Minibinder mutations against a Marinobacterium HMA domain-containing protein

A tryptophan on a helix was the most distinctive residue of the site on this target, an HMA domain-containing protein from Marinobacterium. The binder was an 84-residue minibinder. All structures and outcomes here reflect a computer's prediction of the interface, and none came from an experiment.

Target sequence (possibly one domain of the protein): MTNPTEAQLNTEFILKRRLKLQQPAPDQQALKAELEALTGMAAVQWQNERQLELRYDASQLQVDQVIELFGQSGLSLQQGRLARLRLNWYRMTDRNTWDSSRHVPHCCNKSPK

Starting binder: SKEPKLTEDSVAYILADMDDGEPKKGKYPDDEDFDDLTAGDLKVFLSYVEKEMKKATSPAKKRNYGEFINLVRRELREAEEEEQ

Here is the predicted structure of the unmutated complex.
């Protein structure tokens, strides 16, 4: 049997994200360990007290799962117009990568059926 | 103040950073002026993204830019209402 953390990562679908917390995390190492335990997470690096750089396989993990983990830990992302735009860009590109990992992209293969 | 803080160069930096691009070059603010962008800032942002959508050759990227443009326009409308 295979642990979820031992699931194979598809390096073709690894995306890099920069997420900034509204306030510093009280325990950076604990949060890093929790994030590294998510299935599909490839790397977690603190860049400063509020900013994380993540690399994850978007065919297995989506940014909304990361945000859910933050919420379970009492944390929230920084707010603002740019933060909202960035997050929605991540959601769109996560979805595209998820779709690509499962089948041929529809826009590139627009043959009639 | 109505002068935008963003320039085309700063928008290009932001998009490259968001688009899982290479390490950024240049000296753009990395601090959190995560103050709300003004309507002027959003107009600069929107103009640049529209240009990038026209240049994009990937259908997936064109679709992403199209959806993103709608989000930026919503933020712009809200900012304009706040500034009036």
């Amino acid at each position: 049997m295979t642990n979820p953390t031992e699931a194979q990562l598809n390096t073709e679908f690894i995306l890099k994200r920069r997420l900034k917390l509204q306030q510093p995390a009280p325990d950076q190492q604990a949060l890093k360990a929790e994030l590294e335990a998510l299935t599909g997470m490839a790397a977690v690096q603190w860049q400063n007290e509020r900013q994380l750089e993540l690399r994850y396989d978007a065919s297995q993990l989506q940014v909304d799962q990361v945000i859910e983990l933050f919420g379970q830990s009492g944390l929230s992302l920084q707010q603002g117009r740019l933060a909202r735009l960035r997050l929605n860009w991540y959601r769109m590109t996560d979805r595209n990568t998820w779709d690509s990992s499962r089948h041929v992209p529809h826009c590139c293969n627009k043959s009639p059926k | 103040s109505k002068e935008p803080k963003l320039t085309e160069d700063s928008v290009a930096y932001i998009l490259a950073d968001m688009d899982d691009g290479e390490p950024k070059k240049g000296k753009y603010p990395d601090d959190e002026d995560f103050d709300d962008l003004t309507a002027g800032d959003l107009k600069v942002f929107l103009s640049y993204v529209e240009k990038e959508m026209k240049k994009a050759t990937s259908p997936a990227k064109k679709r992403n830019y199209g959806e993103f443009i709608n989000l930026v326009r919503r933020e712009l409308r809200e900012a304009e209402e706040e500034e009036q």

In the starting complex, binder helices 1 and 3 met around target W89. Binder helix 3 ran along target R81, L85, N88 and M92, while acidic residues in the binder loop reached target K16, K20 and R50. Each mutant was made from the working design, meaning the best binder up to that point.

1. E32M+Y65F+E75G replaced a loop glutamate paired with target K20 and R50, a helix 3 tyrosine lying against target W89, and a helix 3 glutamate that touched target L85 and formed salt bridges with R81 and R84. Computed binding went down. M32 only grazed target L82, F65 had no stable partner, and G75 hardly reached target R81. Lost charge pairing, lost packing and glycine's poor fit in helices could all have contributed.

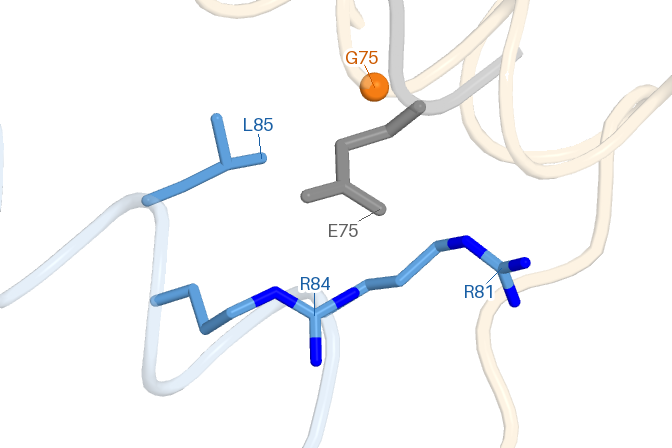
E75G beside target R81, R84 and L85, with the old side chain in gray, the new residue in orange and target residues in blue. Each close-up shows one of several predicted models, with close polar atoms joined by dashes; the text goes by what most predictions agree on, which may be fewer bonds.

2. R63I+N64Y+F68Y altered helix 3, where R63 and N64 had hydrogen-bonded to target N96, N64 had also touched target W89 and M92, and F68 had rested on target L85 and W89. The set was predicted to be neutral. I63 lost contact, Y64 lay against the same residues as its predecessor, and Y68 added target N88, M92 and a hydrogen bond to the L85 backbone. These gains may have offset the lost bonds to target N96.

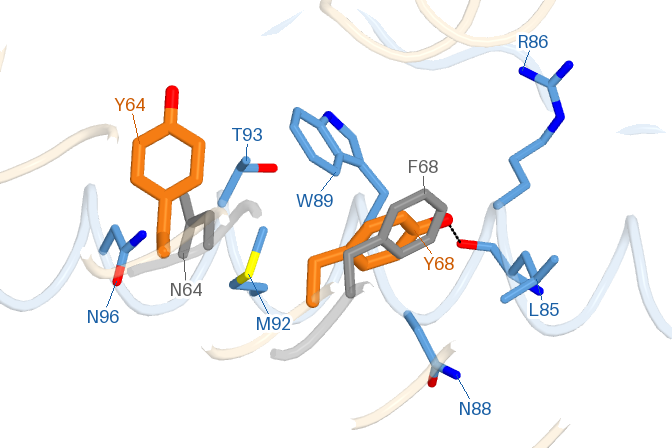
F68Y and N64Y with target L85, N88, W89, M92 and N96.

3. D20E lengthened a loop residue that had touched target K16 and hydrogen-bonded to its backbone. Computed binding stayed about level. E20 made no lasting contact, suggesting that the original bond brought little net benefit.

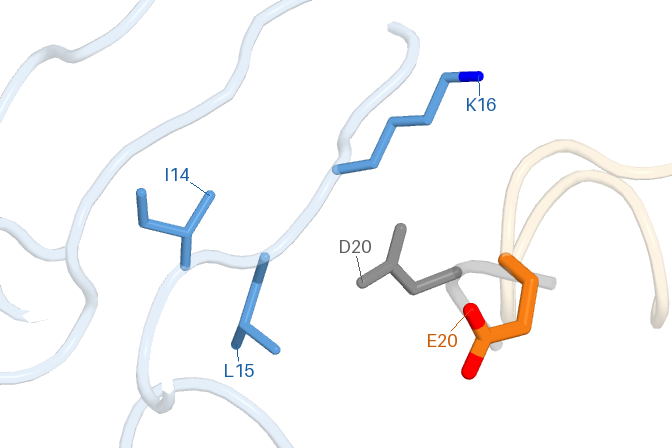
D20E near target I14, L15 and K16.

4. D20N+N64D+E78A changed the same loop residue, the helix 3 asparagine beside target W89, M92 and N96, and a glutamate paired with target R81. The calculation showed no real preference. N20 and D64 preserved the hydrogen bonds, plausibly because their shapes resembled the originals. A78 gave up the salt bridge, which appeared dispensable in this combination.

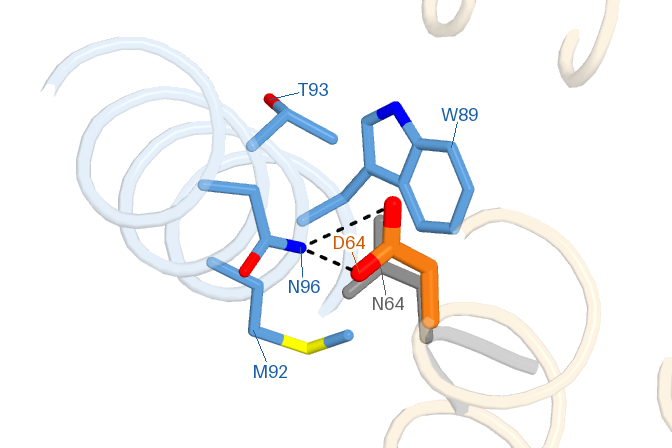
N64D with target W89, M92, T93 and N96.

5. D30A+L42Y+A60I involved peripheral positions: loop D30 had brushed target K20, L42 in helix 2 had brushed target R81 and L85, and A60 in helix 3 had no regular partner. In silico, the mutant roughly matched the working design. Y42 settled against target R81 and L85, but binder V72 and E75 lost contacts there, so the larger ring may simply have redistributed the packing.

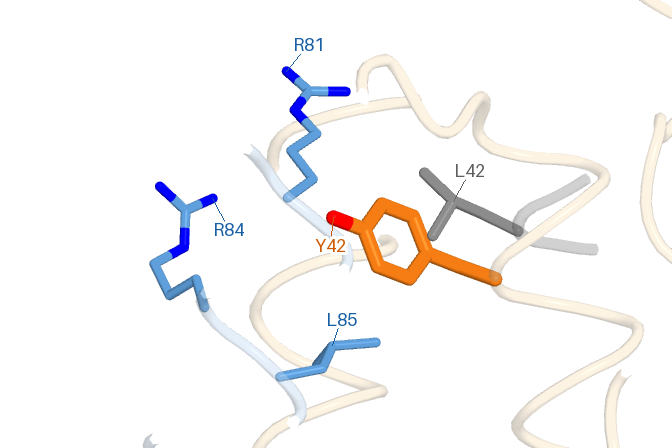
L42Y beside target R81, R84 and L85.

6. F68N+L71I+E75K changed one face of helix 3, where F68 had covered target L85 and W89, L71 had touched target N88, and E75 had paired with target R81 and R84. It was predicted to be strongly deleterious. The binder shifted, leaving N68 hydrogen-bonded to target T93 and N96, I71 on target M92, and K75 scarcely touching target N88. Removing an aromatic ring from a hydrophobic patch while reversing a charge near arginines probably undermined the original arrangement.

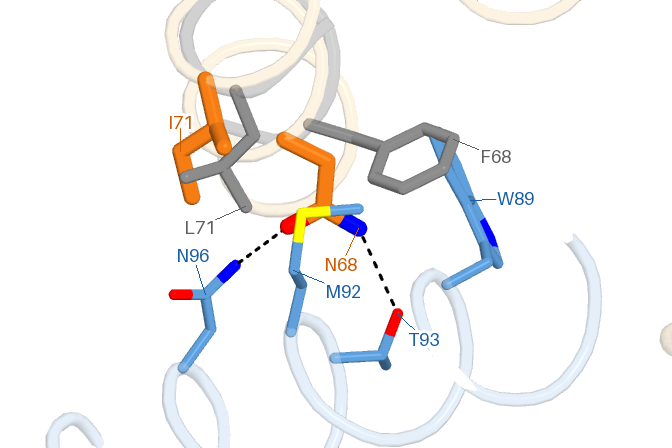
F68N and L71I with target W89, M92, T93 and N96, the old binder overlaid on the new pose.

7. D20G removed the loop side chain that had hydrogen-bonded to the backbone of target K16. Computed binding went up, and this became the working design. G20 only skimmed target K16, binder L37 gained packing against target R81, and binder D19 loosened from target W89. Since glutamate and asparagine had brought no gain here, glycine's small size or backbone freedom was a likelier explanation than loss of charge alone.

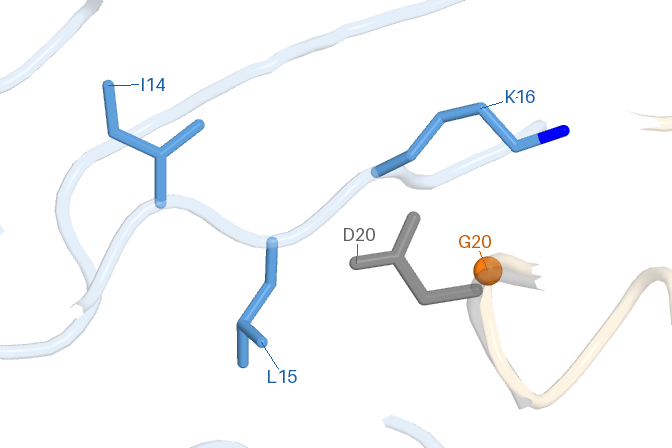
D20G near target I14, L15 and K16.

8. D17R reversed a helix 1 charge that had formed salt bridges with target R18 and R86. The mutation was predicted to be neutral. R17 lay against target R18 despite their like charges and made a backbone hydrogen bond with it. The binder loop may have compensated, as G20 and G21 gained backbone hydrogen bonds and E22 paired with target R18.

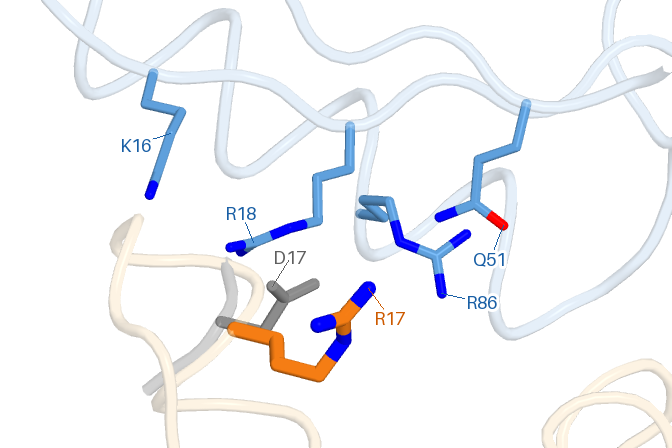
D17R among target K16, R18, Q51 and R86.

9. D17R+A60M+E67Q combined that reversal with helix 3 mutations at A60, which had no partner, and E67, which had leaned on target M92. Computed binding again changed little. The same loop contacts appeared, M60 lightly touched target N96 and S100, and Q67 added a hydrogen bond to target N96. Binder L37 left target R81, perhaps cancelling any small gain.

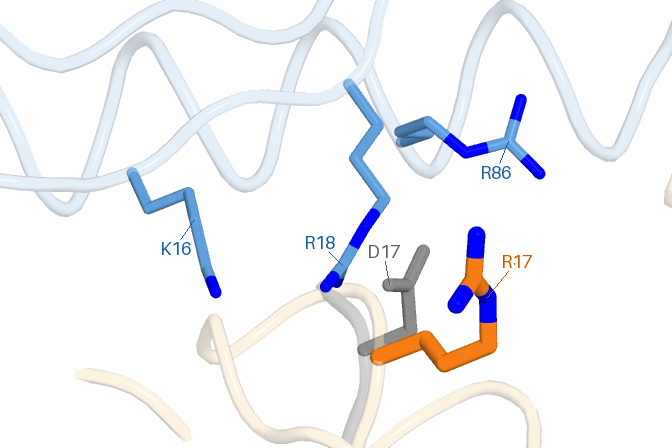
D17R with target K16, R18 and R86.

10. D19W+E75W+E82Q replaced a helix 1 aspartate at the edge of target W89 and two helix 3 glutamates, both paired with target R81 and one also with R84. The calculation neither favored nor disfavored it. W19 packed against target W89 and W75 spread over target R81, R84 and L85, while Q82 disengaged and binder E78 lost its salt bridge. Broad aromatic contact apparently could stand in for charge pairing here.

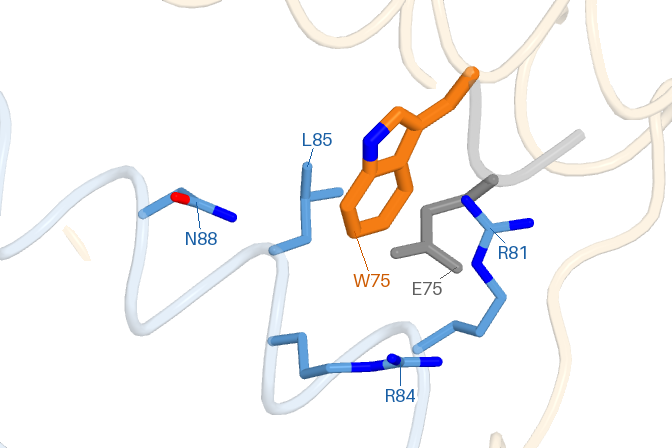
E75W with target R81, R84, L85 and N88.

11. L71E put an acid in place of the helix 3 leucine resting on target N88. The mutant performed about as well as the working design in silico. E71 kept that contact and added a hydrogen bond, whose value may have been spent on stripping water from the charged group.

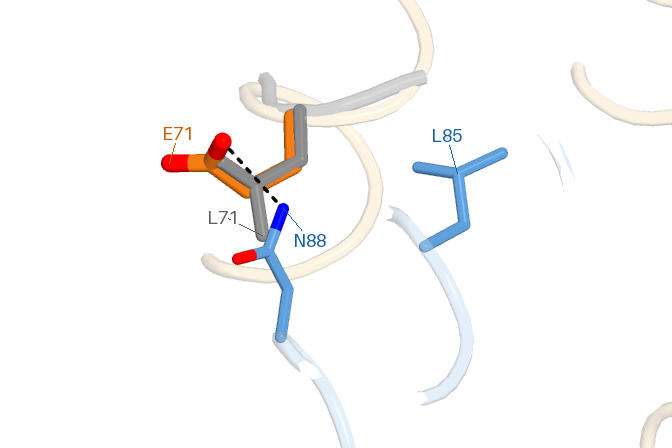
L71E beside target L85 and N88.

12. D19N neutralized the helix 1 residue that had lightly touched target W89. Computed binding held steady. N19 both packed against the tryptophan and hydrogen-bonded to it, so the contacts did not explain the lack of gain.

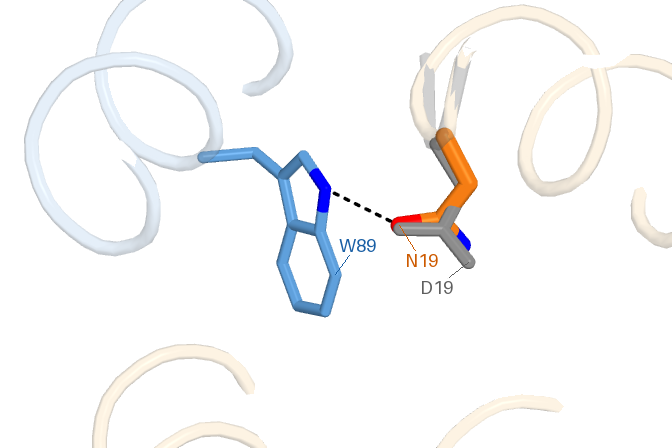
D19N beside target W89.

13. K25E+Y28N+E82T changed two loop residues without stable target contacts and a helix 3 glutamate paired with target R81. The predicted effect was neutral. E25 and N28 stayed clear of the target and T82 hardly reached it, again suggesting that this outer salt bridge mattered little.

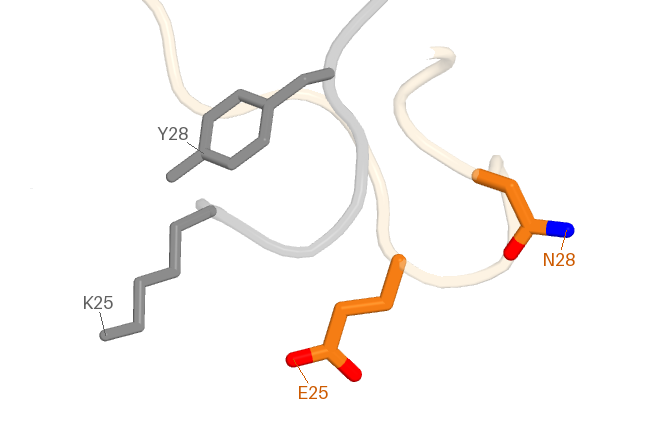
Y28N and K25E, the old binder overlaid on the new pose, with no target residue near enough to draw.

14. D19Q+E22P+E32D altered the aspartate grazing target W89, a loop glutamate close to the like charge of target E53, and loop E32, which by then had no stable partner. The mutant outperformed the working design in silico and replaced it. Q19 packed against target W89, P22 made no lasting contact, and D32 paired with target K20 and R50 and hydrogen-bonded to Q78. Binder G21 and Y28 also engaged target K16. Less repulsion and a better-seated loop were plausible causes, though no single mutation could be credited.

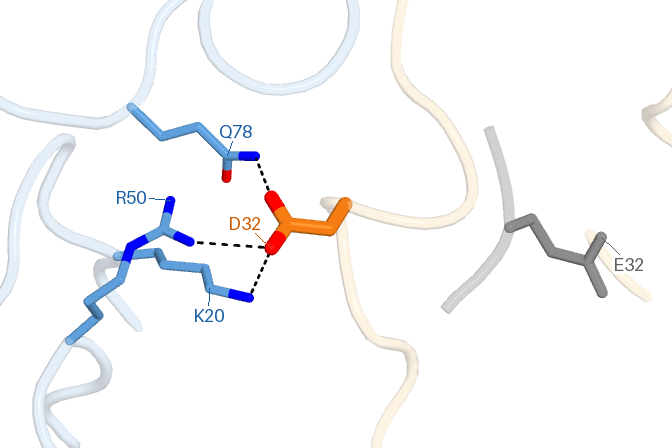
E32D with target K20, R50 and Q78, the old binder overlaid on the new pose.

15. Y65L+F68M+A79D exchanged the helix 3 aromatics on target W89, of which F68 also covered target L85, and an alanine just within reach of target R81. Computed binding fell sharply. L65 lost contact, and M68 kept target W89 but not L85. D79 paired with target R81, while binder E75 and E78 lost contacts with that arginine. The flexible aliphatic side chains probably covered the patch less well than rings, although A79D may have shared the blame.

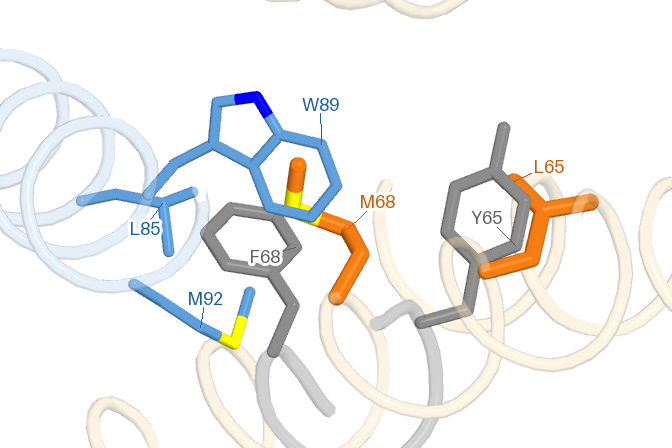
F68M and Y65L with target L85, W89 and M92.

16. G20D restored the original aspartate at the loop glycine that had skimmed target K16. The reversal was predicted to diminish binding. D20 made only the same faint contact, and binder Y28 lost its hold on target K16 and Q47. This supported the idea that glycine helped by letting the surrounding loop settle against the target.

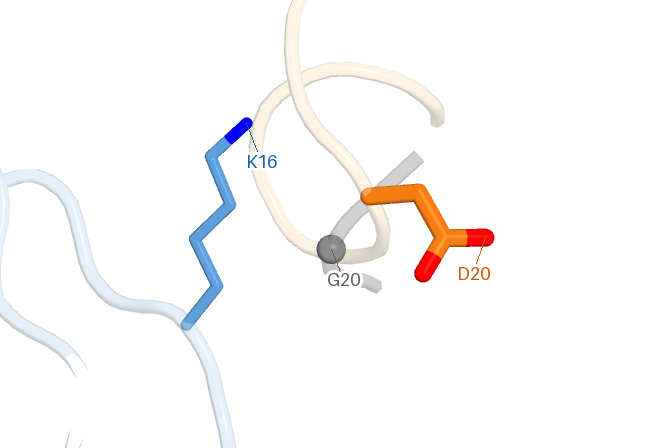
G20D beside target K16.

17. D31T+F68Y+A79P changed a loop aspartate that had touched target L82 and paired with R86, the phenylalanine on target L85 and W89, and the alanine near target R81. The calculation strongly disfavored it. T31 kept only faint contacts, P79 had none, and binder G21 and Y28 came away from target K16. Y68 made the same contacts as in neutral mutant 2, so the lost salt bridge or a proline disturbing helix 3 seemed the likelier cause.

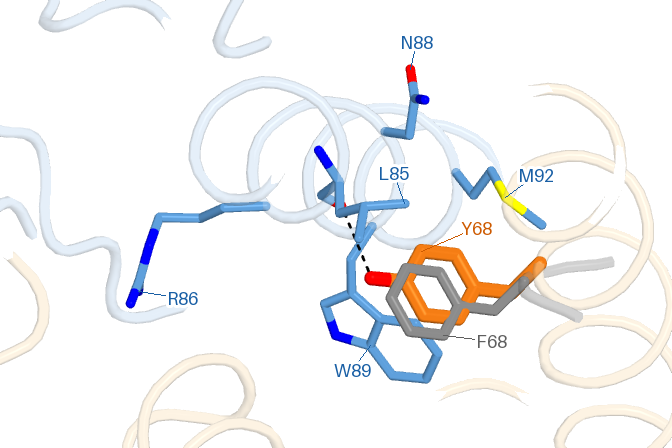
F68Y among target L85, R86, N88, W89 and M92.

The best design overall was mutant 14, which carried D19Q+D20G+E22P+E32D relative to the start. It outperformed the starting binder in silico, and its interface was predicted with confidence.

Final binder: SKEPKLTEDSVAYILADMQGGPPKKGKYPDDDDFDDLTAGDLKVFLSYVEKEMKKATSPAKKRNYGEFINLVRRELREAEEEEQ

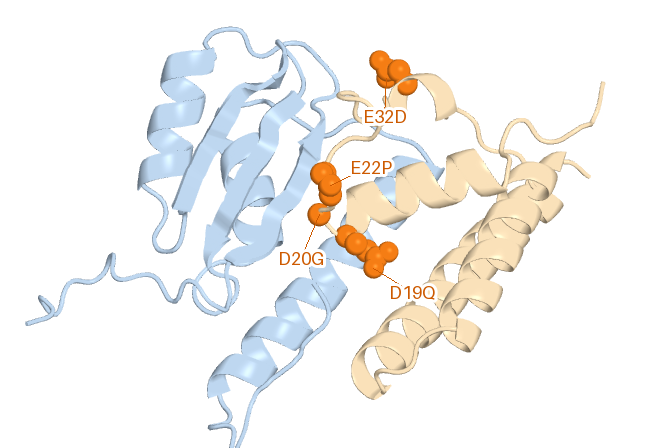
The final complex, with the target in pale blue, the binder in pale orange and the mutated side chains as orange spheres.

Taken together, the predictions favored a binder that covered the hydrophobic face of the target helix. Binder Y65 and F68 lay on target W89, F68 and V72 on target L85, and I14, F34 and L37 on target L82, with binder M18 spanning that face. Of these, only positions 65 and 68 were varied, and the results pointed to tyrosine at 65 and an aromatic ring at 68, though always from combined mutations.

Around that core, the favored designs met the target's basic residues with acids: binder D31 at target R86, D32 at target K20 and R50, and E75 at target R81 and R84. Tryptophan was tolerated at binder position 75 in one combination, and the salt bridges from binder positions 17, 78 and 82 appeared replaceable. The clearest single preference was glycine at binder position 20, tested in both directions, while Q19, P22 and D32 were favored as a group.

The predictions argued against non-aromatic residues at binder position 68, glycine or lysine at 75, aspartate or proline at 79, and the loss of Y65 or of the acids at 31 and 32, each seen only within a disfavored combination. Extra hydrogen bonds to target N88 or W89 did not by themselves raise computed binding.